Side-chain substitutions in a minibinder for a Hyphomonas HTH protein

Target, a DNA binding HTH domain-containing protein from Hyphomonas beringensis: MEAISPIPIKDESGELRALQDVERDILQYAIDFYDGHMSEVSRRLGIGRSTLYRKVREYDLDVRAEREAS

Starting binder, 78 residues: NASKSKLSKKLKKLLKQDPDVVEFFMELLAKGKRKLAERFMEDLIQDEFPDFSPSDIKTLIKLAVKILLKKVKKKKKQ

Backbone model:
Amino acid sequence: MEAISPIPIKDESGELRALQDVERDILQYAIDFYDGHMSEVSRRLGIGRSTLYRKVREYDLDVRAEREAS
Amino acid sequence: NASKSKLSKKLKKLLKQDPDVVEFFMELLAKGKRKLAERFMEDLIQDEFPDFSPSDIKTLIKLAVKILLKKVKKKKKQ
């Protein structure tokens, strides 16, 4: 069961978040949602596979697909 | 044998096309996360070669691990 619905574009003060912070959250959510199936993440988000793998390293995203959807 | 040689060539071409993917796999292998690396390799191979049998996919994964572990060991010696 998903614990969180949409990823916020605003911070607690009501200001817009930095774009890379929102991107990081979206990428992490997608990787978790698709169980680490990077080809599916790439297709669904419309980003290149090479770009996706590079950003995973850049943002130090959690790619362990051992967790059940919580 | 011609079947394994053909598979090996396809795999090497795939790995040359995606250096960011290769680096990611090598990082996982260097951390001892072989099973996790194999899951991502399977995803990549199935996407690139959707008509391959499960047996061919397993063969390609084993080859990829062998190739990349050799590269990981060379990188550590430097």

The binder meets the target mainly through its second and third helices. The target site combines positively charged Arg43, Arg49, Arg54 and Arg57, polar His37, Ser39 and Ser50, and the largely nonpolar Met38, Tyr53, Val56 and Val63. All structures and binding effects here are computed, and none has been tested by experiment.

Each design is compared with its parent, the best design so far. Substitutions are always in the binder.

What does Phe40→Leu do in helix 3, where the phenylalanine rests against target Met38 and Val63?

Prediction: The modelled interaction gets stronger, and this design becomes the parent. Leucine only grazes target Gly36, Met38, Tyr53 and Val63. Such light contacts do not explain the gain, though a smaller side chain may let the surrounding surfaces fit better.

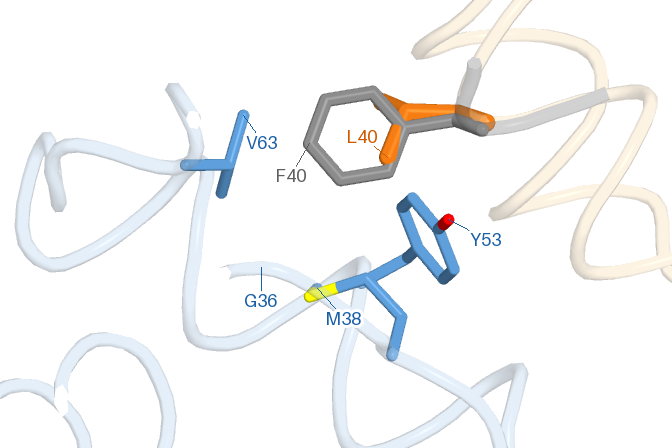
Phe40→Leu, with the old side chain gray, the new one orange, and target Gly36, Met38, Tyr53 and Val63 blue. The close-ups each come from a single predicted structure, whose polar contacts are dashed; the text goes by what most predictions agree on, which may be fewer bonds.

How does Phe24→Met + Leu36→Met + Asp47→Arg fare? In helix 2, Phe24 lies against target Tyr53, Val56, Arg57 and Val63. In helix 3, Leu36 touches target Val63 and Arg64, while Asp47 touches target Ser39 and forms salt bridges with Arg43 and Arg49.

Prediction: The design ranks far worse, and the binder cannot be placed reliably. Putting a positive charge beside two target arginines is a plausible cause, but the three effects cannot be separated.

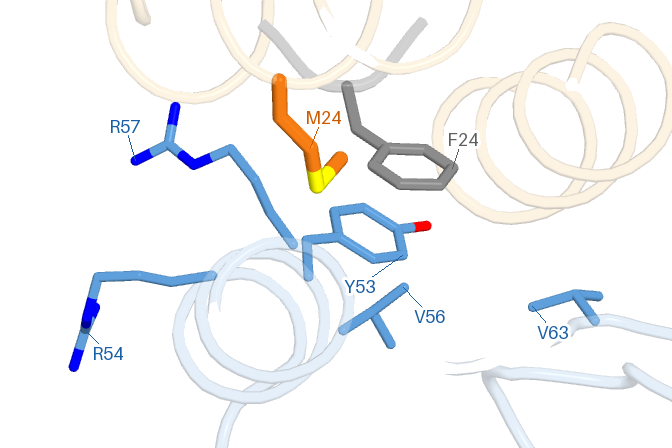
Phe24→Met with target Tyr53, Arg54, Val56, Arg57 and Val63.

What follows from Leu44→Ala, which shortens a helix 3 side chain lying against target Arg49?

Prediction: The modelled interaction gets weaker. Alanine still touches target Arg49, but binder Asp18 loses its salt bridge to that arginine and binder Val21 loses its contact with it. Leucine's bulk may hold the arginine where other partners can reach it.

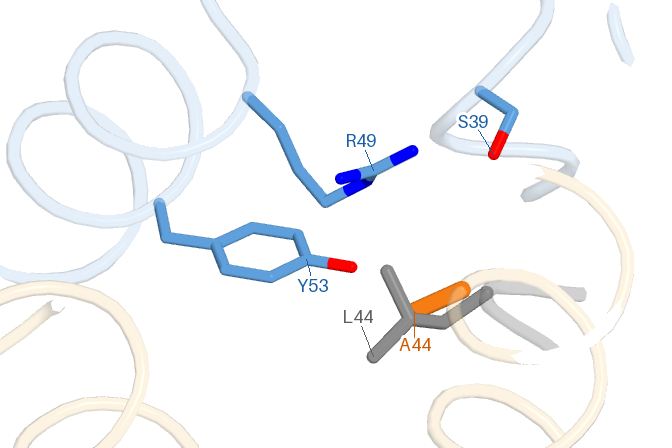
Leu44→Ala with target Ser39, Arg49 and Tyr53.

What is the effect of Leu36→Gln, at the helix 3 contact with target Val63 and Arg64?

Prediction: This design ranks worse. Glutamine keeps the contact with target Arg64 and hydrogen bonds to the Val63 backbone. Binder Leu40 now leans on that valine, while binder Val21 leaves target Arg49. The hydrogen bond probably does not repay the loss of leucine's nonpolar contact.

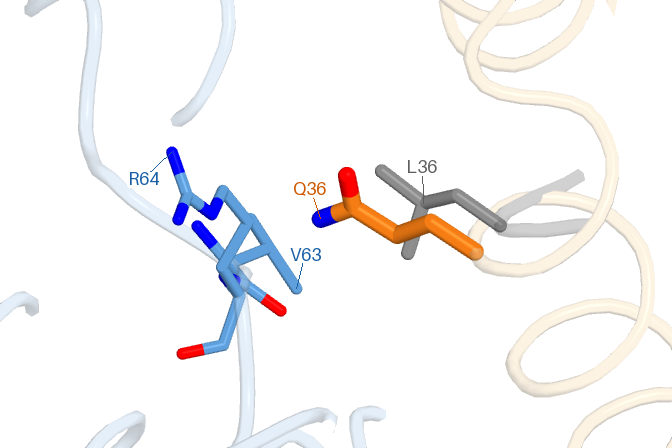
Leu36→Gln with target Val63 and Arg64.

How does Phe24→Arg compare, replacing the ring that meets target Tyr53, Val56, Arg57 and Val63?

Prediction: The modelled interaction gets much weaker. Of those partners, arginine keeps only Tyr53, and binder Phe25 and Leu36 also lose their packing. Salt bridges form from the new arginine to target Glu66 and from binder Glu23 to target Arg57, but they seem a poor exchange for a ring covering nonpolar surface.

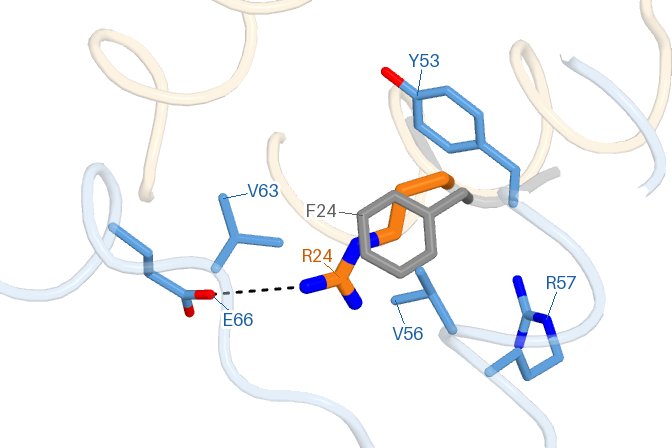
Phe24→Arg with target Tyr53, Val56, Arg57, Val63 and Glu66.

What happens with Leu40→Tyr, where the helix 3 leucine lightly brushes target Gly36, Met38, Tyr53 and Val63?

Prediction: The design ranks far worse. Tyrosine presses against target Gly36, Met38 and Val63 and hydrogen bonds to the Val63 backbone, yet binder Val21, Phe25 and Leu36 each lose a contact. Since phenylalanine also ranks below leucine here, a large ring may wedge the neighboring surfaces apart.

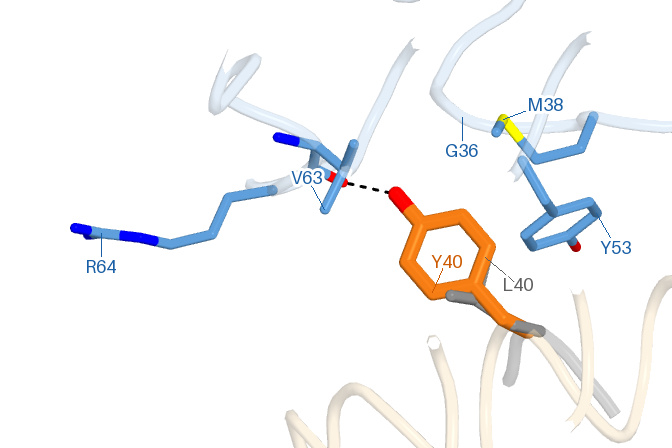
Leu40→Tyr with target Gly36, Met38, Tyr53, Val63 and Arg64.

What does Asp20→Gln change? This helix 2 aspartate touches target Ser50 and forms a salt bridge with target Arg54.

Prediction: The substitution is expected to be neutral, and the parent stays. Glutamine touches both residues and hydrogen bonds to target Arg57. That bond may offset the loss of the salt bridge and of a hydrogen bond between binder Asp18 and target Ser50.

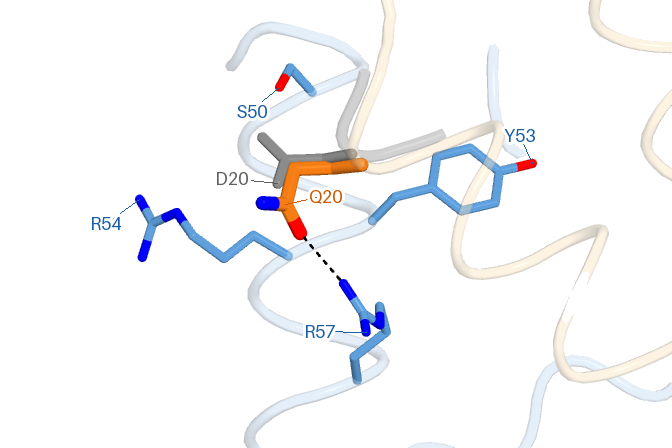
Asp20→Gln with target Ser50, Tyr53, Arg54 and Arg57.

How does Arg39→Phe fare in helix 3, where arginine hydrogen bonds to the target backbone at Gly36 and Val63 and touches Ala65?

Prediction: The substitution is predicted to be beneficial and is carried forward. The ring lies against target Gly36, His37 and Arg64, and binder Leu40 settles onto target Val63, although binder Val21 loses target Arg49. A flat ring may cover this target loop better than a flexible, charged chain.

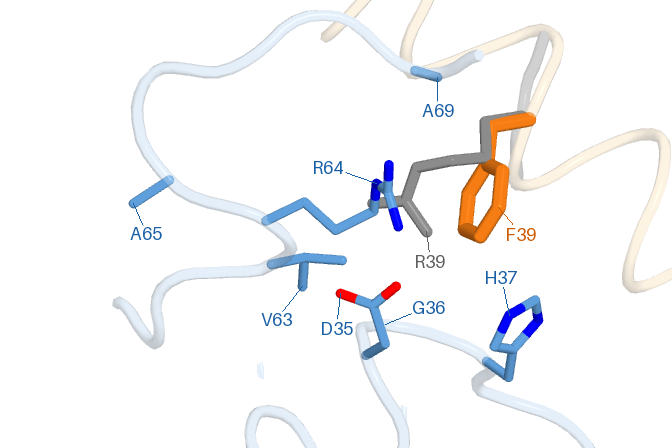
Arg39→Phe with target Gly36, His37, Val63, Arg64 and Ala65.

What comes of Leu14→Phe, at a helix 1 position that only just reaches target Arg49?

Prediction: It ranks worse than the parent. Phenylalanine makes fuller contact with target Arg49, but the salt bridge from binder Asp18 to that arginine disappears. The ring may disrupt a pairing worth more than the added packing.

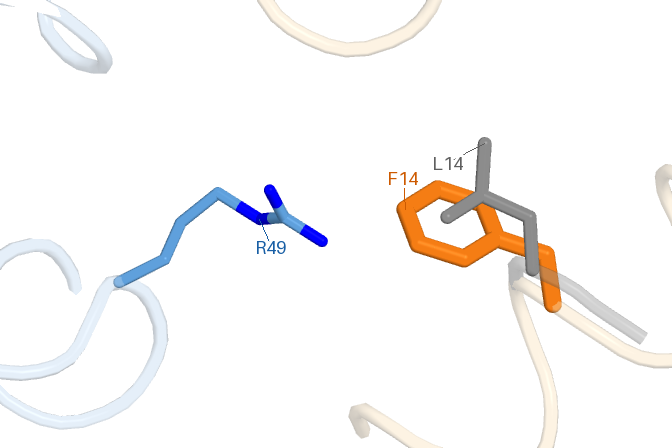
Leu14→Phe with target Arg49.

What is the combined effect of Asp18→Glu + Phe24→Tyr + Lys35→Arg? Loop residue Asp18 pairs with target Arg49, Phe24 covers target Tyr53, Val56 and Arg57, and Lys35 in helix 3 forms a salt bridge with target Glu68.

Prediction: The modelled interaction gets stronger, and all three substitutions enter the parent. Glu18 and Tyr24 keep their predecessors' partners, Arg35 has no lasting target contact, and binder Val21 regains target Arg49. Preserving the acid and the ring while adjusting their reach may improve the fit, but no single substitution can be credited.

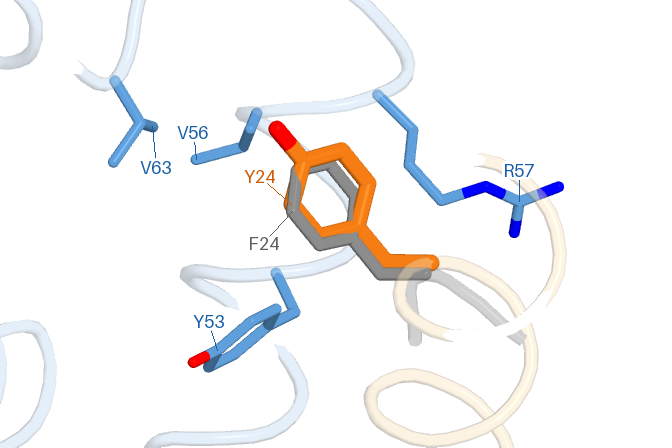
Phe24→Tyr with target Tyr53, Val56, Arg57 and Val63.

What does Glu18→Gln do, given the glutamate's salt bridge with target Arg49?

Prediction: The design ranks about the same, so glutamate stays. Glutamine only skims target Arg49 and Ser50. This bridge may be dispensable because binder Asp47 and Glu48 also offer the arginine negative charge, which suggests its loss is not the whole explanation for Leu14→Phe or Leu44→Ala.

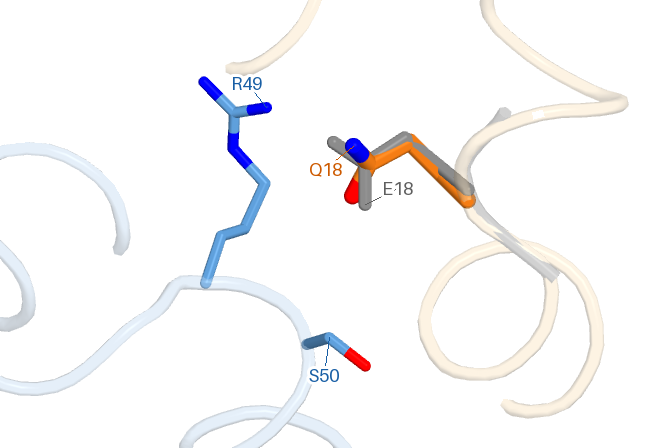
Glu18→Gln with target Arg49 and Ser50.

How does Ile61→Val compare, at a helix 4 position with no persistent target contact?

Prediction: The modelled interaction is essentially unchanged, and the parent is kept. Valine does not engage the target either, and the fold probably tolerates the loss of one carbon.

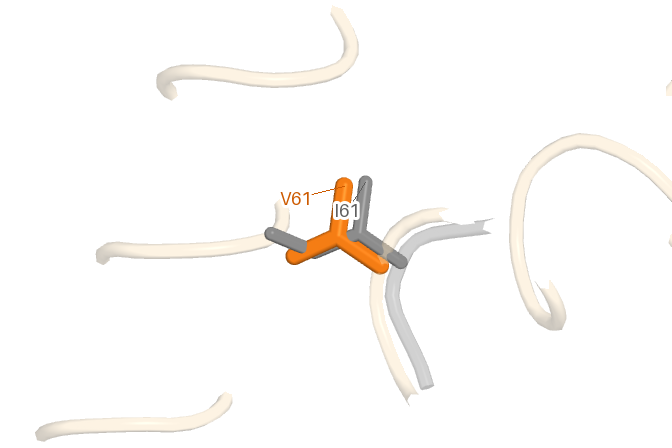
Ile61→Val, with no target residue near enough to draw.

What happens with Leu14→Phe + Asp20→Pro + Leu36→Lys? In the parent, Leu14 grazes target Arg49, Asp20 hydrogen bonds to target Ser50 and pairs with Arg54, and Leu36 rests on target Val63.

Prediction: The combination is predicted to be deleterious. Phe14 meets target Arg49, Pro20 touches target Ser50 and Arg54, and Lys36 hydrogen bonds to the target's Val63 backbone. Binder Val21 and Asp43 lose some packing. Phe14 and a polar residue at 36 each rank worse in earlier designs, so either could contribute.

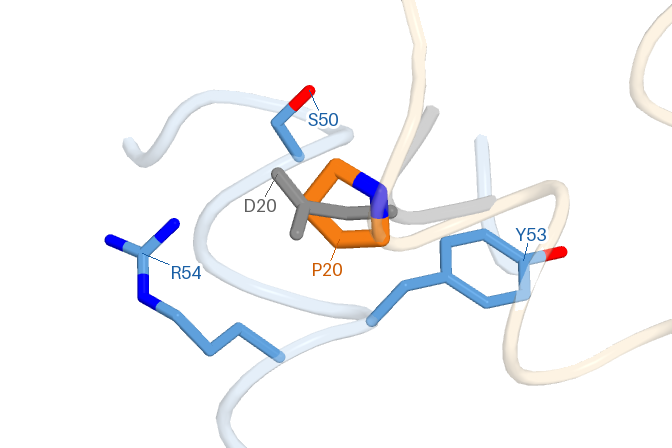
Asp20→Pro with target Ser50, Tyr53 and Arg54.

What does Asp20→Pro do alone, replacing the aspartate that bonds to target Ser50 and Arg54?

Prediction: It ranks level with the parent and is not adopted. Proline touches both residues, binder Glu18 takes over the hydrogen bond to target Ser50, and binder Val21 loses target Arg49. Proline is often tolerated near the start of a helix, which may apply here. The preceding decline therefore probably involves position 14, 36 or both.

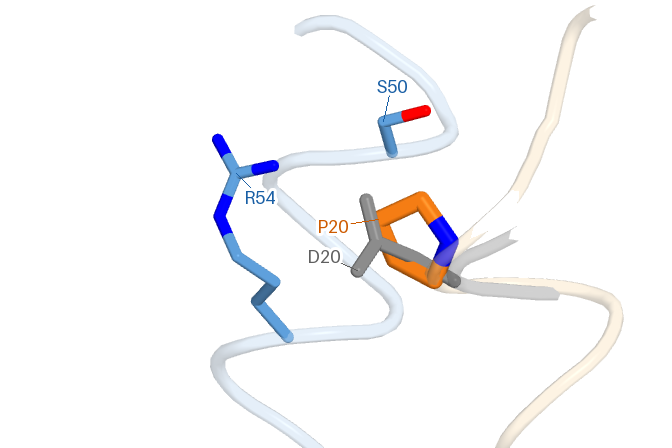
Asp20→Pro with target Ser50 and Arg54.

What follows from Glu42→Lys, a charge reversal at a helix 3 position without a regular target partner?

Prediction: The effect is expected to be neutral, and Glu42 remains. Lysine finds no partner either, so charge here probably matters little to the interface.

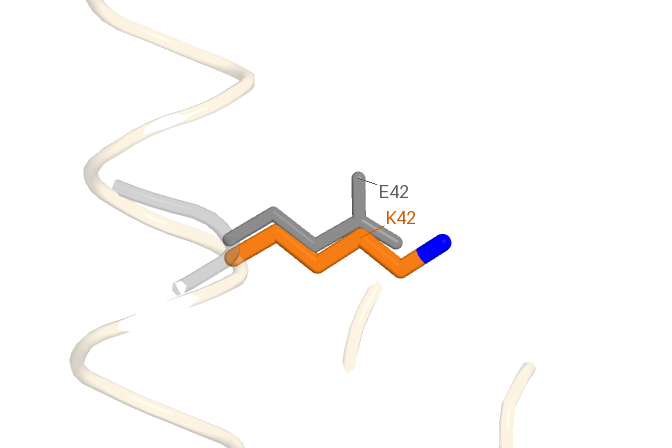
Glu42→Lys, with no target residue close enough to show.

How does Tyr24→Asn fare, where the helix 2 tyrosine spans target Tyr53, Val56 and Arg57?

Prediction: The modelled interaction gets far weaker, and the binder shifts position. Asparagine hydrogen bonds to target Arg57 and the Tyr53 backbone. Binder Val21, Leu28 and Leu36 find new contacts, but binder Asp20 loses its bonds to target Ser50 and Arg54, and binder Phe39 leaves target His37. The broad ring appears to set how the whole binder sits.

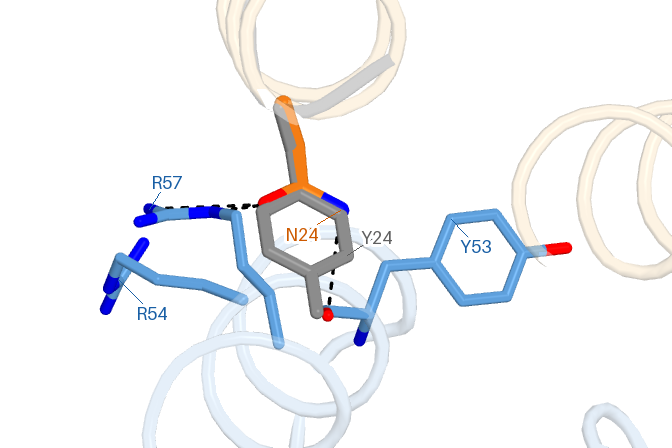
Tyr24→Asn with target Tyr53, Arg54 and Arg57, the old binder overlaid on the new pose.

What is the effect of Phe39→His, exchanging the helix 3 ring that lies on target Gly36 and His37?

Prediction: The design ranks worse. Histidine touches target Ala65 instead of those two residues. Its smaller, more polar ring seems less suited to covering the loop.

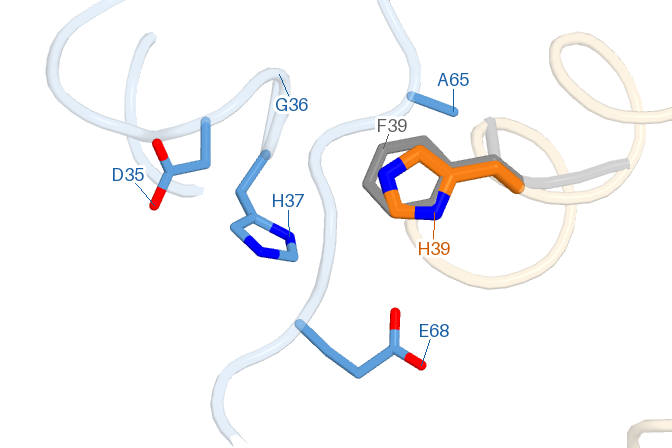
Phe39→His with target Asp35, Gly36, His37, Ala65 and Glu68.

What comes of Glu27→Asp + Asp43→Glu + Glu48→Ala? Glu27 in helix 2 lies along target Arg57 and forms a salt bridge with it. In helix 3, Asp43 touches target His37 and hydrogen bonds to Ser39, while Glu48 pairs with target Arg49.

Prediction: The modelled interaction gets weaker. Asp27 keeps the bridge but loses the packing, Glu43 keeps its contacts and adds target Met38, and Ala48 has no stable partner. The losses at 27 and 48 are plausible causes, though neither is tested alone.

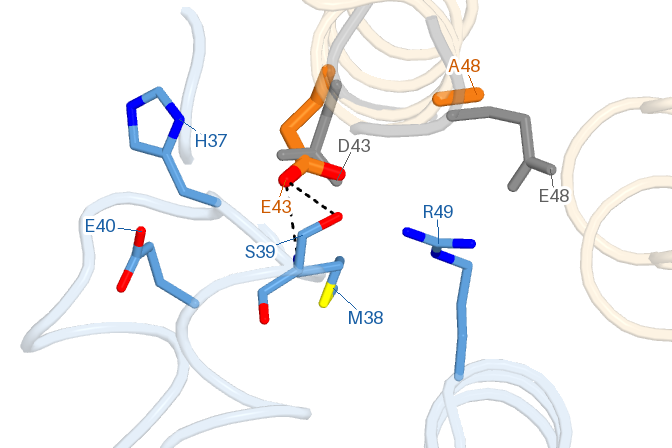
Asp43→Glu + Glu48→Ala with target His37, Met38, Ser39, Glu40 and Arg49.

The best design overall carries Asp18→Glu + Phe24→Tyr + Lys35→Arg + Arg39→Phe + Phe40→Leu. It ranks far better than the starting binder, and its interface is predicted with confidence.

Final binder: NASKSKLSKKLKKLLKQEPDVVEYFMELLAKGKRRLAEFLMEDLIQDEFPDFSPSDIKTLIKLAVKILLKKVKKKKKQ

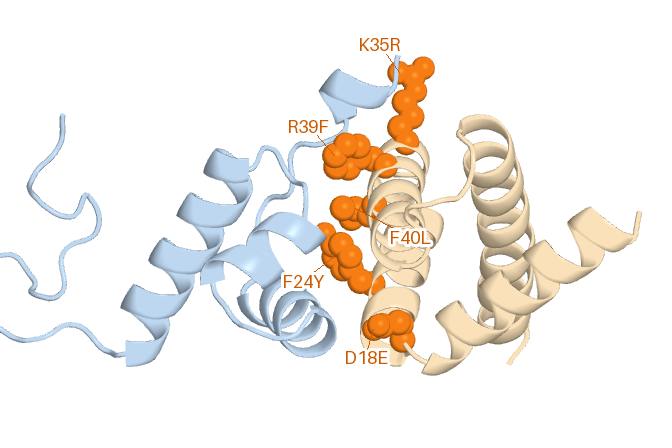
The final complex, with the target pale blue, the binder pale orange and the substituted side chains as orange spheres.

Against this target, the predictions favor an aromatic ring at binder position 24, tyrosine or phenylalanine, across target Tyr53, Val56 and Arg57. They favor phenylalanine at 39 against target Gly36 and His37, leucines at 36 and 40 against target Val63, and leucine at 44 beside target Arg49. Binder Val21 and Phe25 complete the nonpolar surface around target Tyr53.

Around this core, the best model answers the target's arginines with acids: binder Glu18, Asp47 and Glu48 meet Arg49, Asp47 also meets Arg43, Asp20 meets Arg54, and Glu27 meets Arg57. Binder Asp43 and Asp47 hydrogen bond to target Ser39. The charge at either 18 or 20 can be removed with little predicted cost, and the substitutions at 42 and 61 make little difference.

The predictions disfavor arginine or asparagine at 24, large rings at 40, phenylalanine at 14, a polar side chain at 36, histidine or arginine at 39, and alanine at 44. Replacing the acids at 47 or 48 is also suspect, although that evidence comes only from combined substitutions. An added hydrogen bond or salt bridge tends not to help the modelled interaction when it comes at the expense of nonpolar packing.